Designing a minibinder for a thylakoid-associated protein

A surface that mixes oily and charged side chains poses a chemical problem: a binder must cover the hydrophobic parts without cutting charges off from water and leaving them unpaired. This site on a thylakoid-associated protein from Nostocales is such a surface.

Target sequence: MTEQELLEAMKLTIIARDWQGYLSFRRQLIALDPKFQSKMRAFYEELSDADLIAYADYFGFDQKLPNHIKEYLKIKEKAKQEERERLAQERTSAWETTIQSSKPILRKPSKD

Starting minibinder, 63 residues: SRRRRRRRLYRRIKRILRRAKREGKSVDDVIREIAKDEELGPYFDYIMFAEGPEARELERLMA

This is the structural model for those sequences.
Amino acid sequence: MTEQELLEAMKLTIIARDWQGYLSFRRQLIALDPKFQSKMRAFYEELSDADLIAYADYFGFDQKLPNHIKEYLKIKEKAKQEERERLAQERTSAWETTIQSSKPILRKPSKD
Amino acid sequence: SRRRRRRRLYRRIKRILRRAKREGKSVDDVIREIAKDEELGPYFDYIMFAEGPEARELERLMA
């Protein structure tokens, strides 16, 4: 594949959220042109916000992103943290309910 | 945290560049090393495109 064909294929893998395909084409691009980064300006400039968000989320960074995308990632991370905390509270409450329910075997229930 | 992991990549690249400068490695060899690391590479590709304080710091380290 030519360099331009590899860059186009890499863009299509991002659209498809196919990260293993992305890395596979990227390996081929490195082998073809070890200095390929200098040719990626159009590649990044043509990504939609959604595609850039997905790229940054998968590869685990928030540096140098446009401010509106950084803000979206902050809100997303906060929501994930709140959901993790909510699920942990539900698991604790379910455990406490299970313990409370088993008390009738050993002693009288506290109060309905 | 996820945020702490996201900043880890920049610190790893800085360590690689500082080490390479101390060891007298060529800039091209260092760039190839970073590019081949599939955790660092996609991040590095983006940072160098974005041009800003981080890219300027990395370029200074490579000089």

All structures and binding changes here are computational predictions, not laboratory observations. Each round edits the best design so far, and edits carry forward only where noted.

Round 1 tries Arg6Leu, Glu38Asp, Pro42Lys and Gly52Arg. Binder Arg6 rests on target Phe61 and Asp62, Glu38 pairs with target Arg27, Pro42 lies against target Arg26 and Phe59, and Gly52 has no regular partner. Would dropping these edits mean missing a better binder?

Result: No, predicted binding declines sharply. The variant has no reliable placement on the target, so contacts cannot explain why.

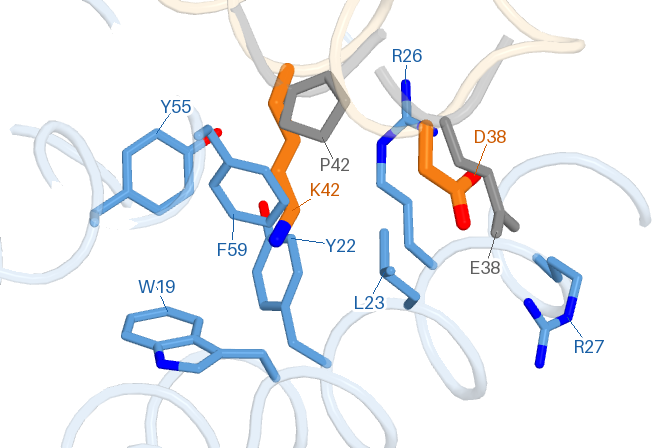
Pro42Lys and Glu38Asp on the earlier pose near target Arg26, Arg27 and Phe59, with old side chains gray, new ones orange and target residues blue. These views use one predicted model apiece and draw its polar contacts as dashes; the discussion ignores those that don't recur across predictions.

Round 2 makes Arg32Trp, Pro42Glu, Asp45Asn and Pro53Glu. Binder Arg32 touches target Pro34, Pro42 and Asp45 both meet target Arg26, and Pro53 has no lasting contact. Does this set favour or disfavour binding?

Result: It strongly disfavours predicted binding. Glu42 takes over Asp45's salt bridge to target Arg26 but sits among target Tyr22, Phe59 and Phe61. Burying a charge there may be costly, though no edit is isolated.

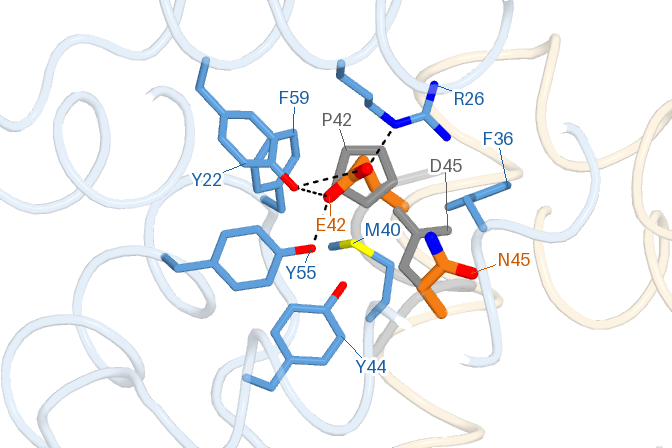
Pro42Glu and Asp45Asn with target Tyr22, Arg26, Tyr44 and Phe59.

Round 3 pairs Glu51Val with Glu54Asp. Binder Glu51 forms a salt bridge with target Arg41, while Glu54 lacks a steady partner. Does the target get a stronger binder?

Result: No, a much weaker one is predicted, with no dependable bound arrangement. Losing the salt bridge is one possible cause.

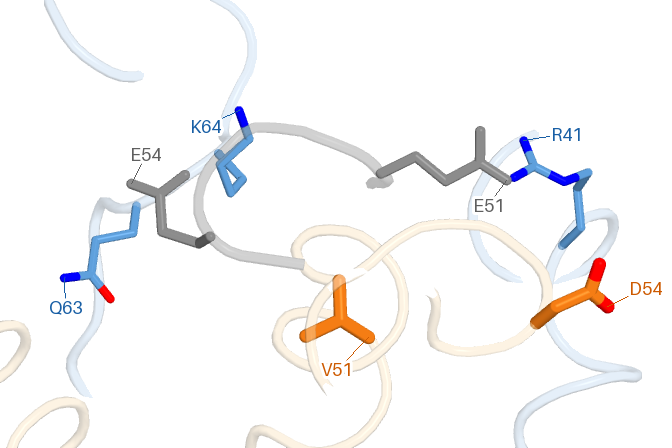
Glu51Val and Glu54Asp on the earlier pose, with target Arg41, Gln63 and Lys64.

Round 4 tests Tyr46Trp. The binder's tyrosine nestles among target Tyr44, Leu52, Tyr55 and Phe61. What consequence does the larger ring have?

Result: Essentially none for predicted binding. Trp46 also reaches target Ala56, Lys64, Leu65 and Pro66, but binder Pro42 loses its contact with target Arg26 and its backbone hydrogen bond to target Tyr55. Gains and losses may cancel.

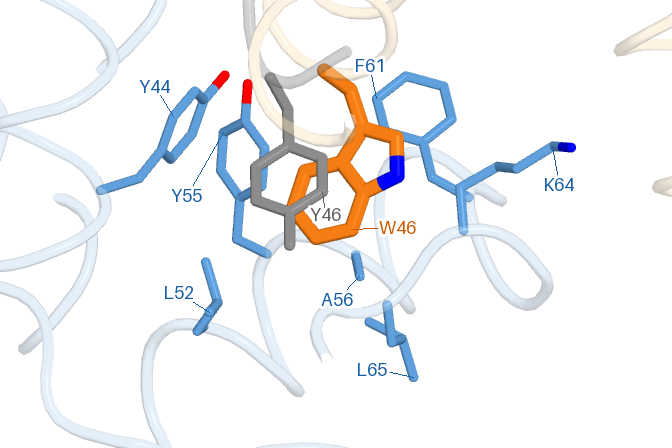
Tyr46Trp among target Tyr44, Leu52, Tyr55 and Phe61.

Round 5 combines Arg6Trp with Tyr46Trp, replacing two residues that both touch target Phe61. Would this be a step backward?

Result: No, a predicted step forward, and both edits are kept. Trp6 lies against target Phe61 and Lys64, while Trp46 fills its pocket and hydrogen-bonds to the backbone of that lysine. Since Tyr46Trp alone is neutral, adding Arg6Trp makes the difference, perhaps by helping enclose target Phe61. Whether it would help alone is untested.

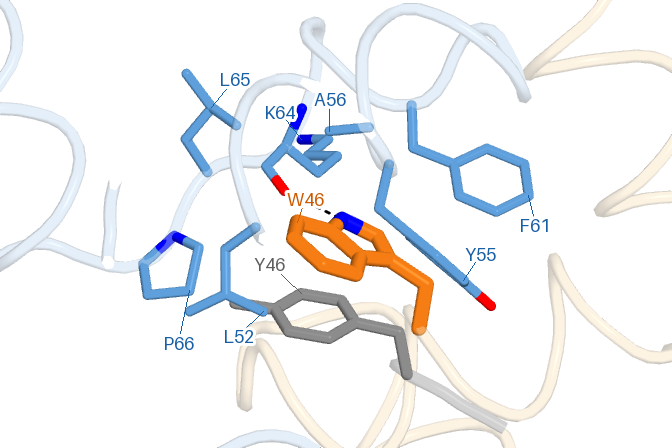
Tyr46Trp with target Phe61, Lys64, Leu65 and Pro66.

Round 6 introduces Phe49Tyr, where the binder's ring touches target Tyr44, Leu52 and Pro66. What is the impact on binding strength?

Result: Predicted strength increases, and the edit is kept. Tyr49 retains those neighbours, adds target Arg41 and hydrogen-bonds to target His68. Its hydroxyl probably suits the polar rim of this hydrophobic patch, although that bond does not persist in later models.

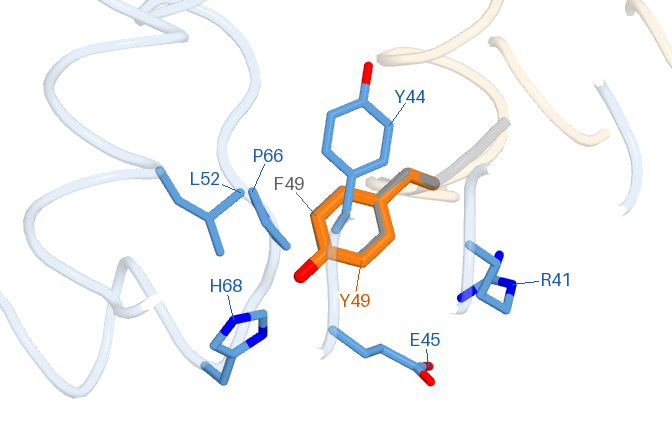
Phe49Tyr with target Arg41, Tyr44, Pro66 and His68.

Round 7 brings Arg3Gly and Phe44Tyr. Binder Arg3 grazes target Gln63, and Phe44 leans on target Gln37. Would skipping this pair forfeit a better binder?

Result: No, predicted binding falls steeply. No trustworthy complex emerges, so the cause is unclear, though glycine can destabilise a helix.

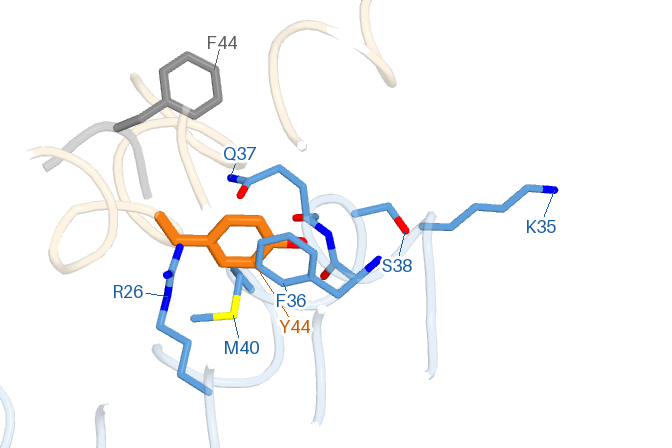
Phe44Tyr on the earlier pose, near target Phe36, Gln37 and Met40.

Round 8 makes Arg12Glu, Ala35Asp, Pro42Ile and Tyr43Phe. Binder Arg12 has no regular contact, Ala35 makes a backbone hydrogen bond to target Arg26, and Pro42 and Tyr43 both touch target Phe61. Is binding favoured or disfavoured?

Result: It is favoured in the prediction, and all four edits join the best design so far. Asp35 forms a salt bridge with target Arg26, Ile42 extends the packing to target Leu23, Phe43 stays on target Phe61, and Glu12 remains unengaged. The new charge pair and wider hydrophobic cover plausibly help, but the credit cannot be divided.

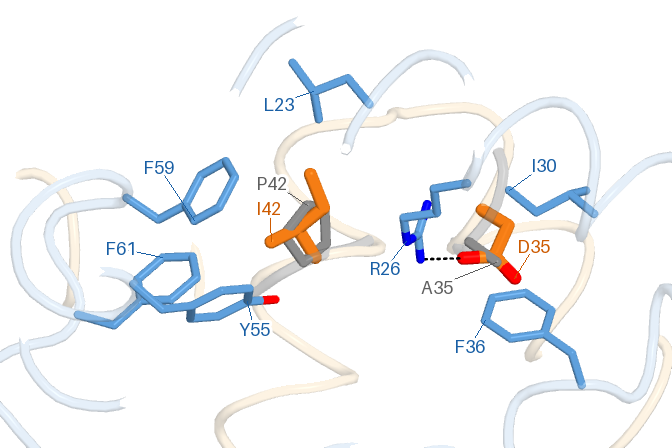
Pro42Ile and Ala35Asp with target Leu23, Arg26, Ile30 and Phe59.

Round 9 tries Arg5Leu, Glu38Asp, Met48Phe and Tyr49Phe. Binder Arg5 hydrogen-bonds to the backbone of target Phe59, Glu38 pairs with target Arg27, and Met48 and Tyr49 meet target Arg41. Is this a stronger partner?

Result: No, a weaker one is predicted. Asp38 and Phe48 preserve their contacts, but Leu5 loses the hydrogen bond and Phe49 lets go of target Arg41. Either loss could matter.

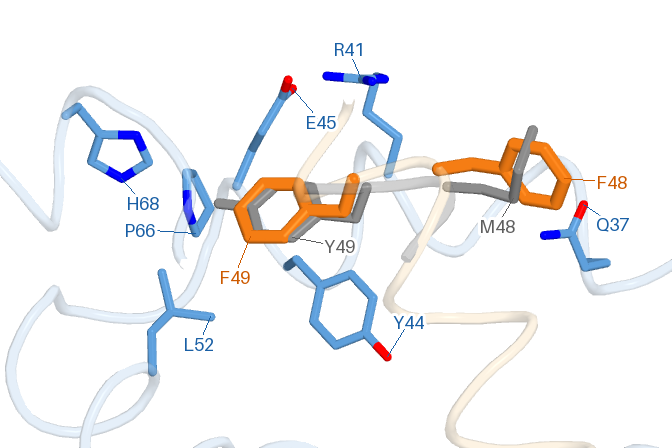
Tyr49Phe and Met48Phe with target Arg41, Tyr44 and Leu52.

Round 10 pairs Arg3Glu with Lys36Gln. Binder Arg3 only brushes target Gln63, and Lys36 has no settled contact. What follows for binding?

Result: Predicted binding is about unchanged. Glu3 still brushes target Gln63 and Gln36 stays free, although binder Trp6 slips off target Phe61. Both edited positions seem peripheral.

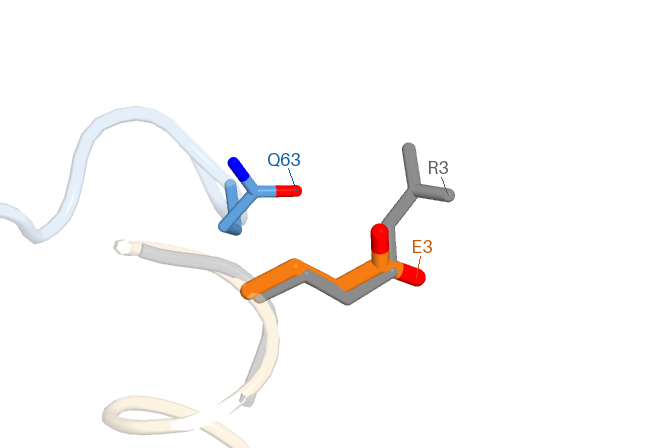
Arg3Glu beside target Gln63.

Round 11 combines Arg2His, Glu39Ile, Phe43Ala and Glu54Lys. Binder Arg2 pairs with target Asp57 and Asp62, Glu39 skims target Phe61, Phe43 rests on that ring, and Glu54 pairs with target Lys64. Is this a step backward?

Result: Yes, predicted binding worsens greatly. Ile39 finds target Phe59 and Ala43 still touches target Phe61, but the salt bridges from binder positions 2 and 54 vanish, a likely part of the cost.

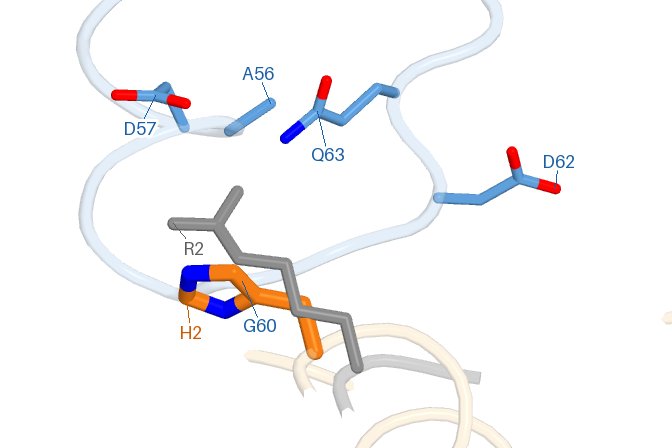
Arg2His with target Asp57, Gly60 and Asp62.

Round 12 tests Leu61Ala, at a position in the binder's fourth helix with no sustained target contact. How is binding strength affected?

Result: Predicted strength decreases. Ala61 is equally uninvolved, so the contacts offer no explanation. The leucine may support the binder's own fold.

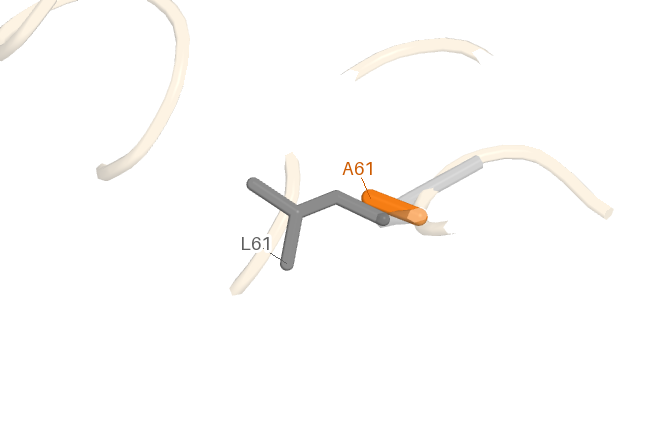
Leu61Ala, with no target residue near enough to draw.

Round 13 makes Arg2Gln, Arg32Asn, Phe44Leu and Glu51Lys. Binder Arg2 pairs with target Asp57 and Asp62, while the other three meet target Pro34, Gln37 and Arg41, respectively. Would leaving these out mean missing a better binder?

Result: No, predicted binding declines. Asn32 holds its contact, but Gln2 loses the salt bridges, Leu44 disengages and Lys51 puts a positive charge beside target Arg41. Poorer charge matching probably contributes.

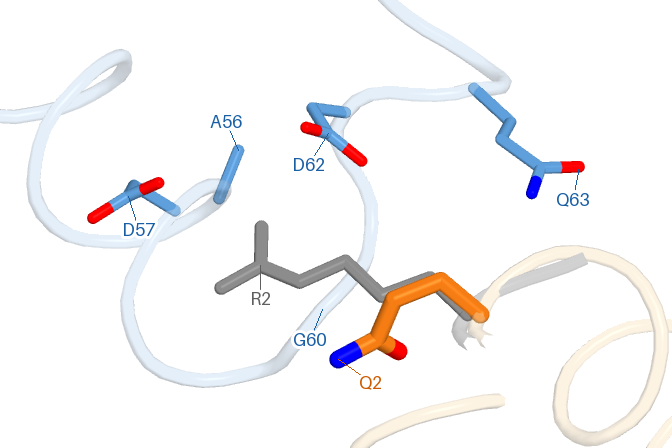
Arg2Gln with target Asp57, Asp62 and Gln63.

Round 14 tries Asp45Asn alone. Binder Asp45 forms a salt bridge with target Arg26 and touches target Met40 and Tyr44. Does the neutral amide favour or disfavour binding?

Result: Neither, by prediction. Asn45 keeps the packing and hydrogen-bonds to target Arg26 and Gln37. With binder Asp35 also pairing with that arginine, this charge may be dispensable.

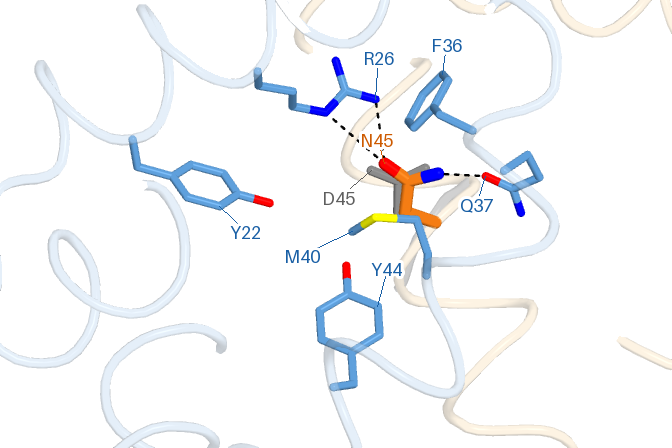
Asp45Asn with target Arg26, Gln37, Met40 and Tyr44.

Round 15 introduces Tyr49Leu. The binder's tyrosine spans target Arg41, Tyr44, Leu52 and Pro66. Does leucine give the target a stronger partner?

Result: No, a far weaker one is predicted. Leu49 reaches only target Tyr44, which binder Trp46 no longer touches. Hydrophobicity alone seems a poor substitute for a broad, flat ring.

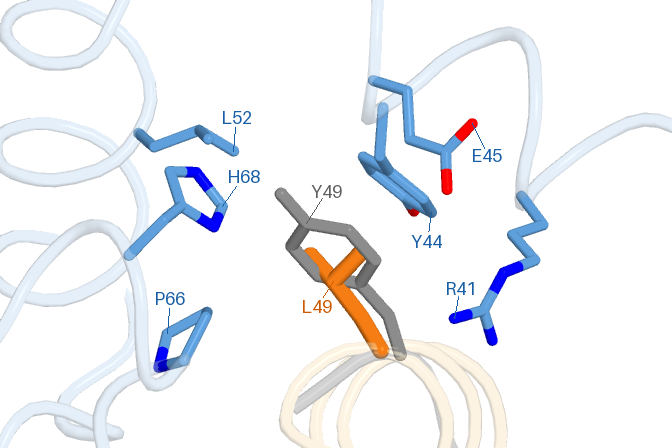
Tyr49Leu with target Arg41, Tyr44, Leu52 and Pro66.

Round 16 brings Phe44Thr, Trp46Tyr, Tyr49Arg and Pro53Glu. Binder Phe44 meets target Gln37, Trp46 and Tyr49 share target Tyr44, Leu52 and Pro66, and Pro53 grazes target Lys64. What is the consequence?

Result: Modelled binding becomes much weaker. Tyr46 hydrogen-bonds to the target backbone but gives up all three shared neighbours, and Arg49 loses target Arg41 and Pro66. Thr44 and Glu53 make little or no contact. Thinner hydrophobic packing is a likely cause.

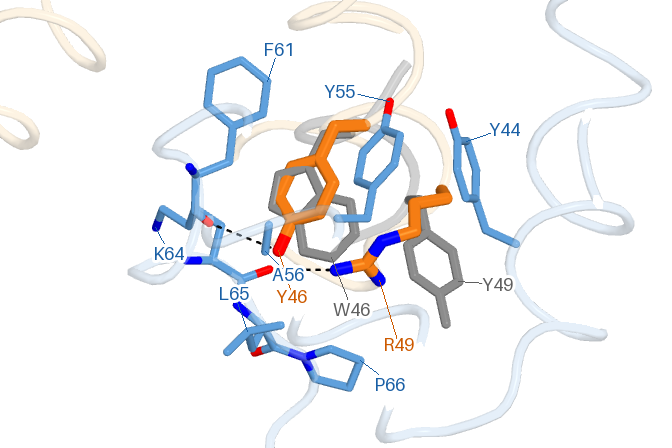
Trp46Tyr and Tyr49Arg with target Tyr44, Tyr55, Phe61 and Pro66.

Round 17 combines Gly41Ala, Trp46Tyr, Tyr49Asp and Glu51Asp. Binder Gly41 makes a backbone hydrogen bond to target Arg26, both rings cover target Leu52, and Glu51 pairs with target Arg41. Would this set the binder back?

Result: Yes, predicted binding is far worse. With no convincing placement there are no contacts to read, though aspartate seems ill suited to the hydrophobic patch under binder position 49.

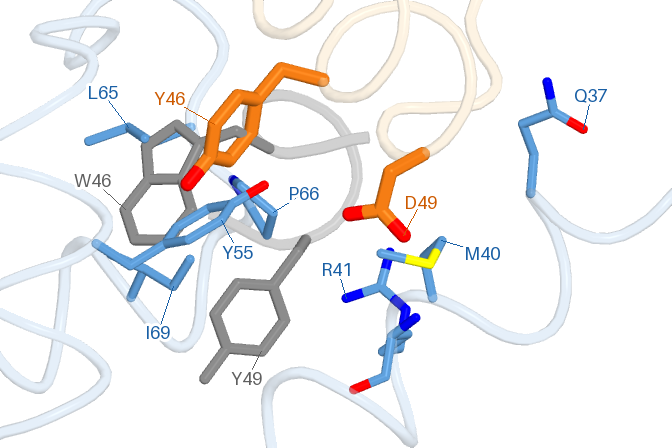
Trp46Tyr and Tyr49Asp on the earlier pose, near target Arg41, Tyr55 and Pro66.

Round 18 pairs Glu39Phe with Ile42Phe. Binder Glu39 skims target Phe61, while Ile42 sits among target Leu23, Arg26, Phe59 and Phe61. What is the impact on binding strength?

Result: Computed strength drops sharply. Both new rings touch target Phe59 and Phe61, and Phe42 adds target Tyr22, but binder Asp35 loses its salt bridge to target Arg26. The extra bulk may push neighbouring contacts out of place.

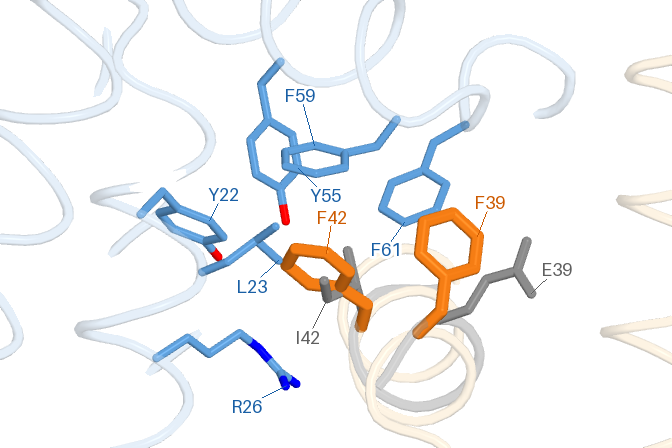
Ile42Phe and Glu39Phe with target Tyr22, Arg26, Phe59 and Phe61.

The best design overall comes from round 8 and is predicted to bind far better than the start. It carries Arg6Trp, Arg12Glu, Ala35Asp, Pro42Ile, Tyr43Phe, Tyr46Trp and Phe49Tyr.

Final sequence: SRRRRWRRLYREIKRILRRAKREGKSVDDVIREIDKDEELGIFFDWIMYAEGPEARELERLMA

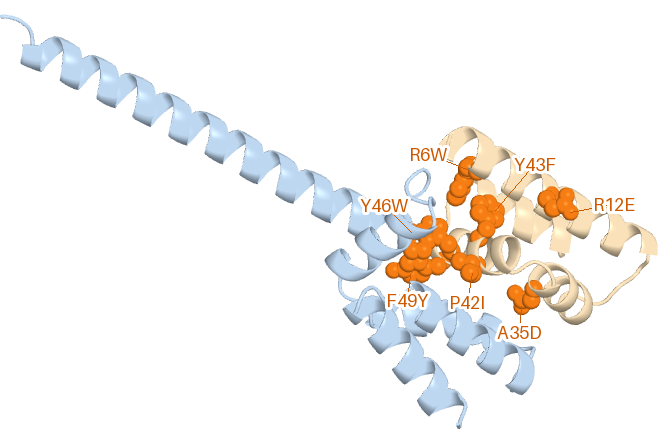
The final complex, with the target pale blue, the binder pale orange and side chains that differ from the start as orange spheres.

For this target, the predictions favour a hydrophobic centre carried by the binder's third helix. Trp46 and Tyr49 cover target Tyr44, Leu52 and Pro66, while the medium-sized Ile42 joins Phe43 and the first helix's Trp6 around target Phe61. Around that centre, they favour complementary charges: binder Arg2 against target Asp57 and Asp62, and binder acids at 28, 35, 38, 51 and 54 against target Lys35, Arg26, Arg27, Arg41 and Lys64, respectively. Binder position 45 accepts an acid or an amide in the final design.

The predictions argue against trading the binder's ring at 49 for leucine or trimming its Leu61 to alanine. Less certainly, because those edits come in groups, they also disfavour a charge or a bulky ring at binder position 42, and the loss of the salt bridges at positions 2 and 51.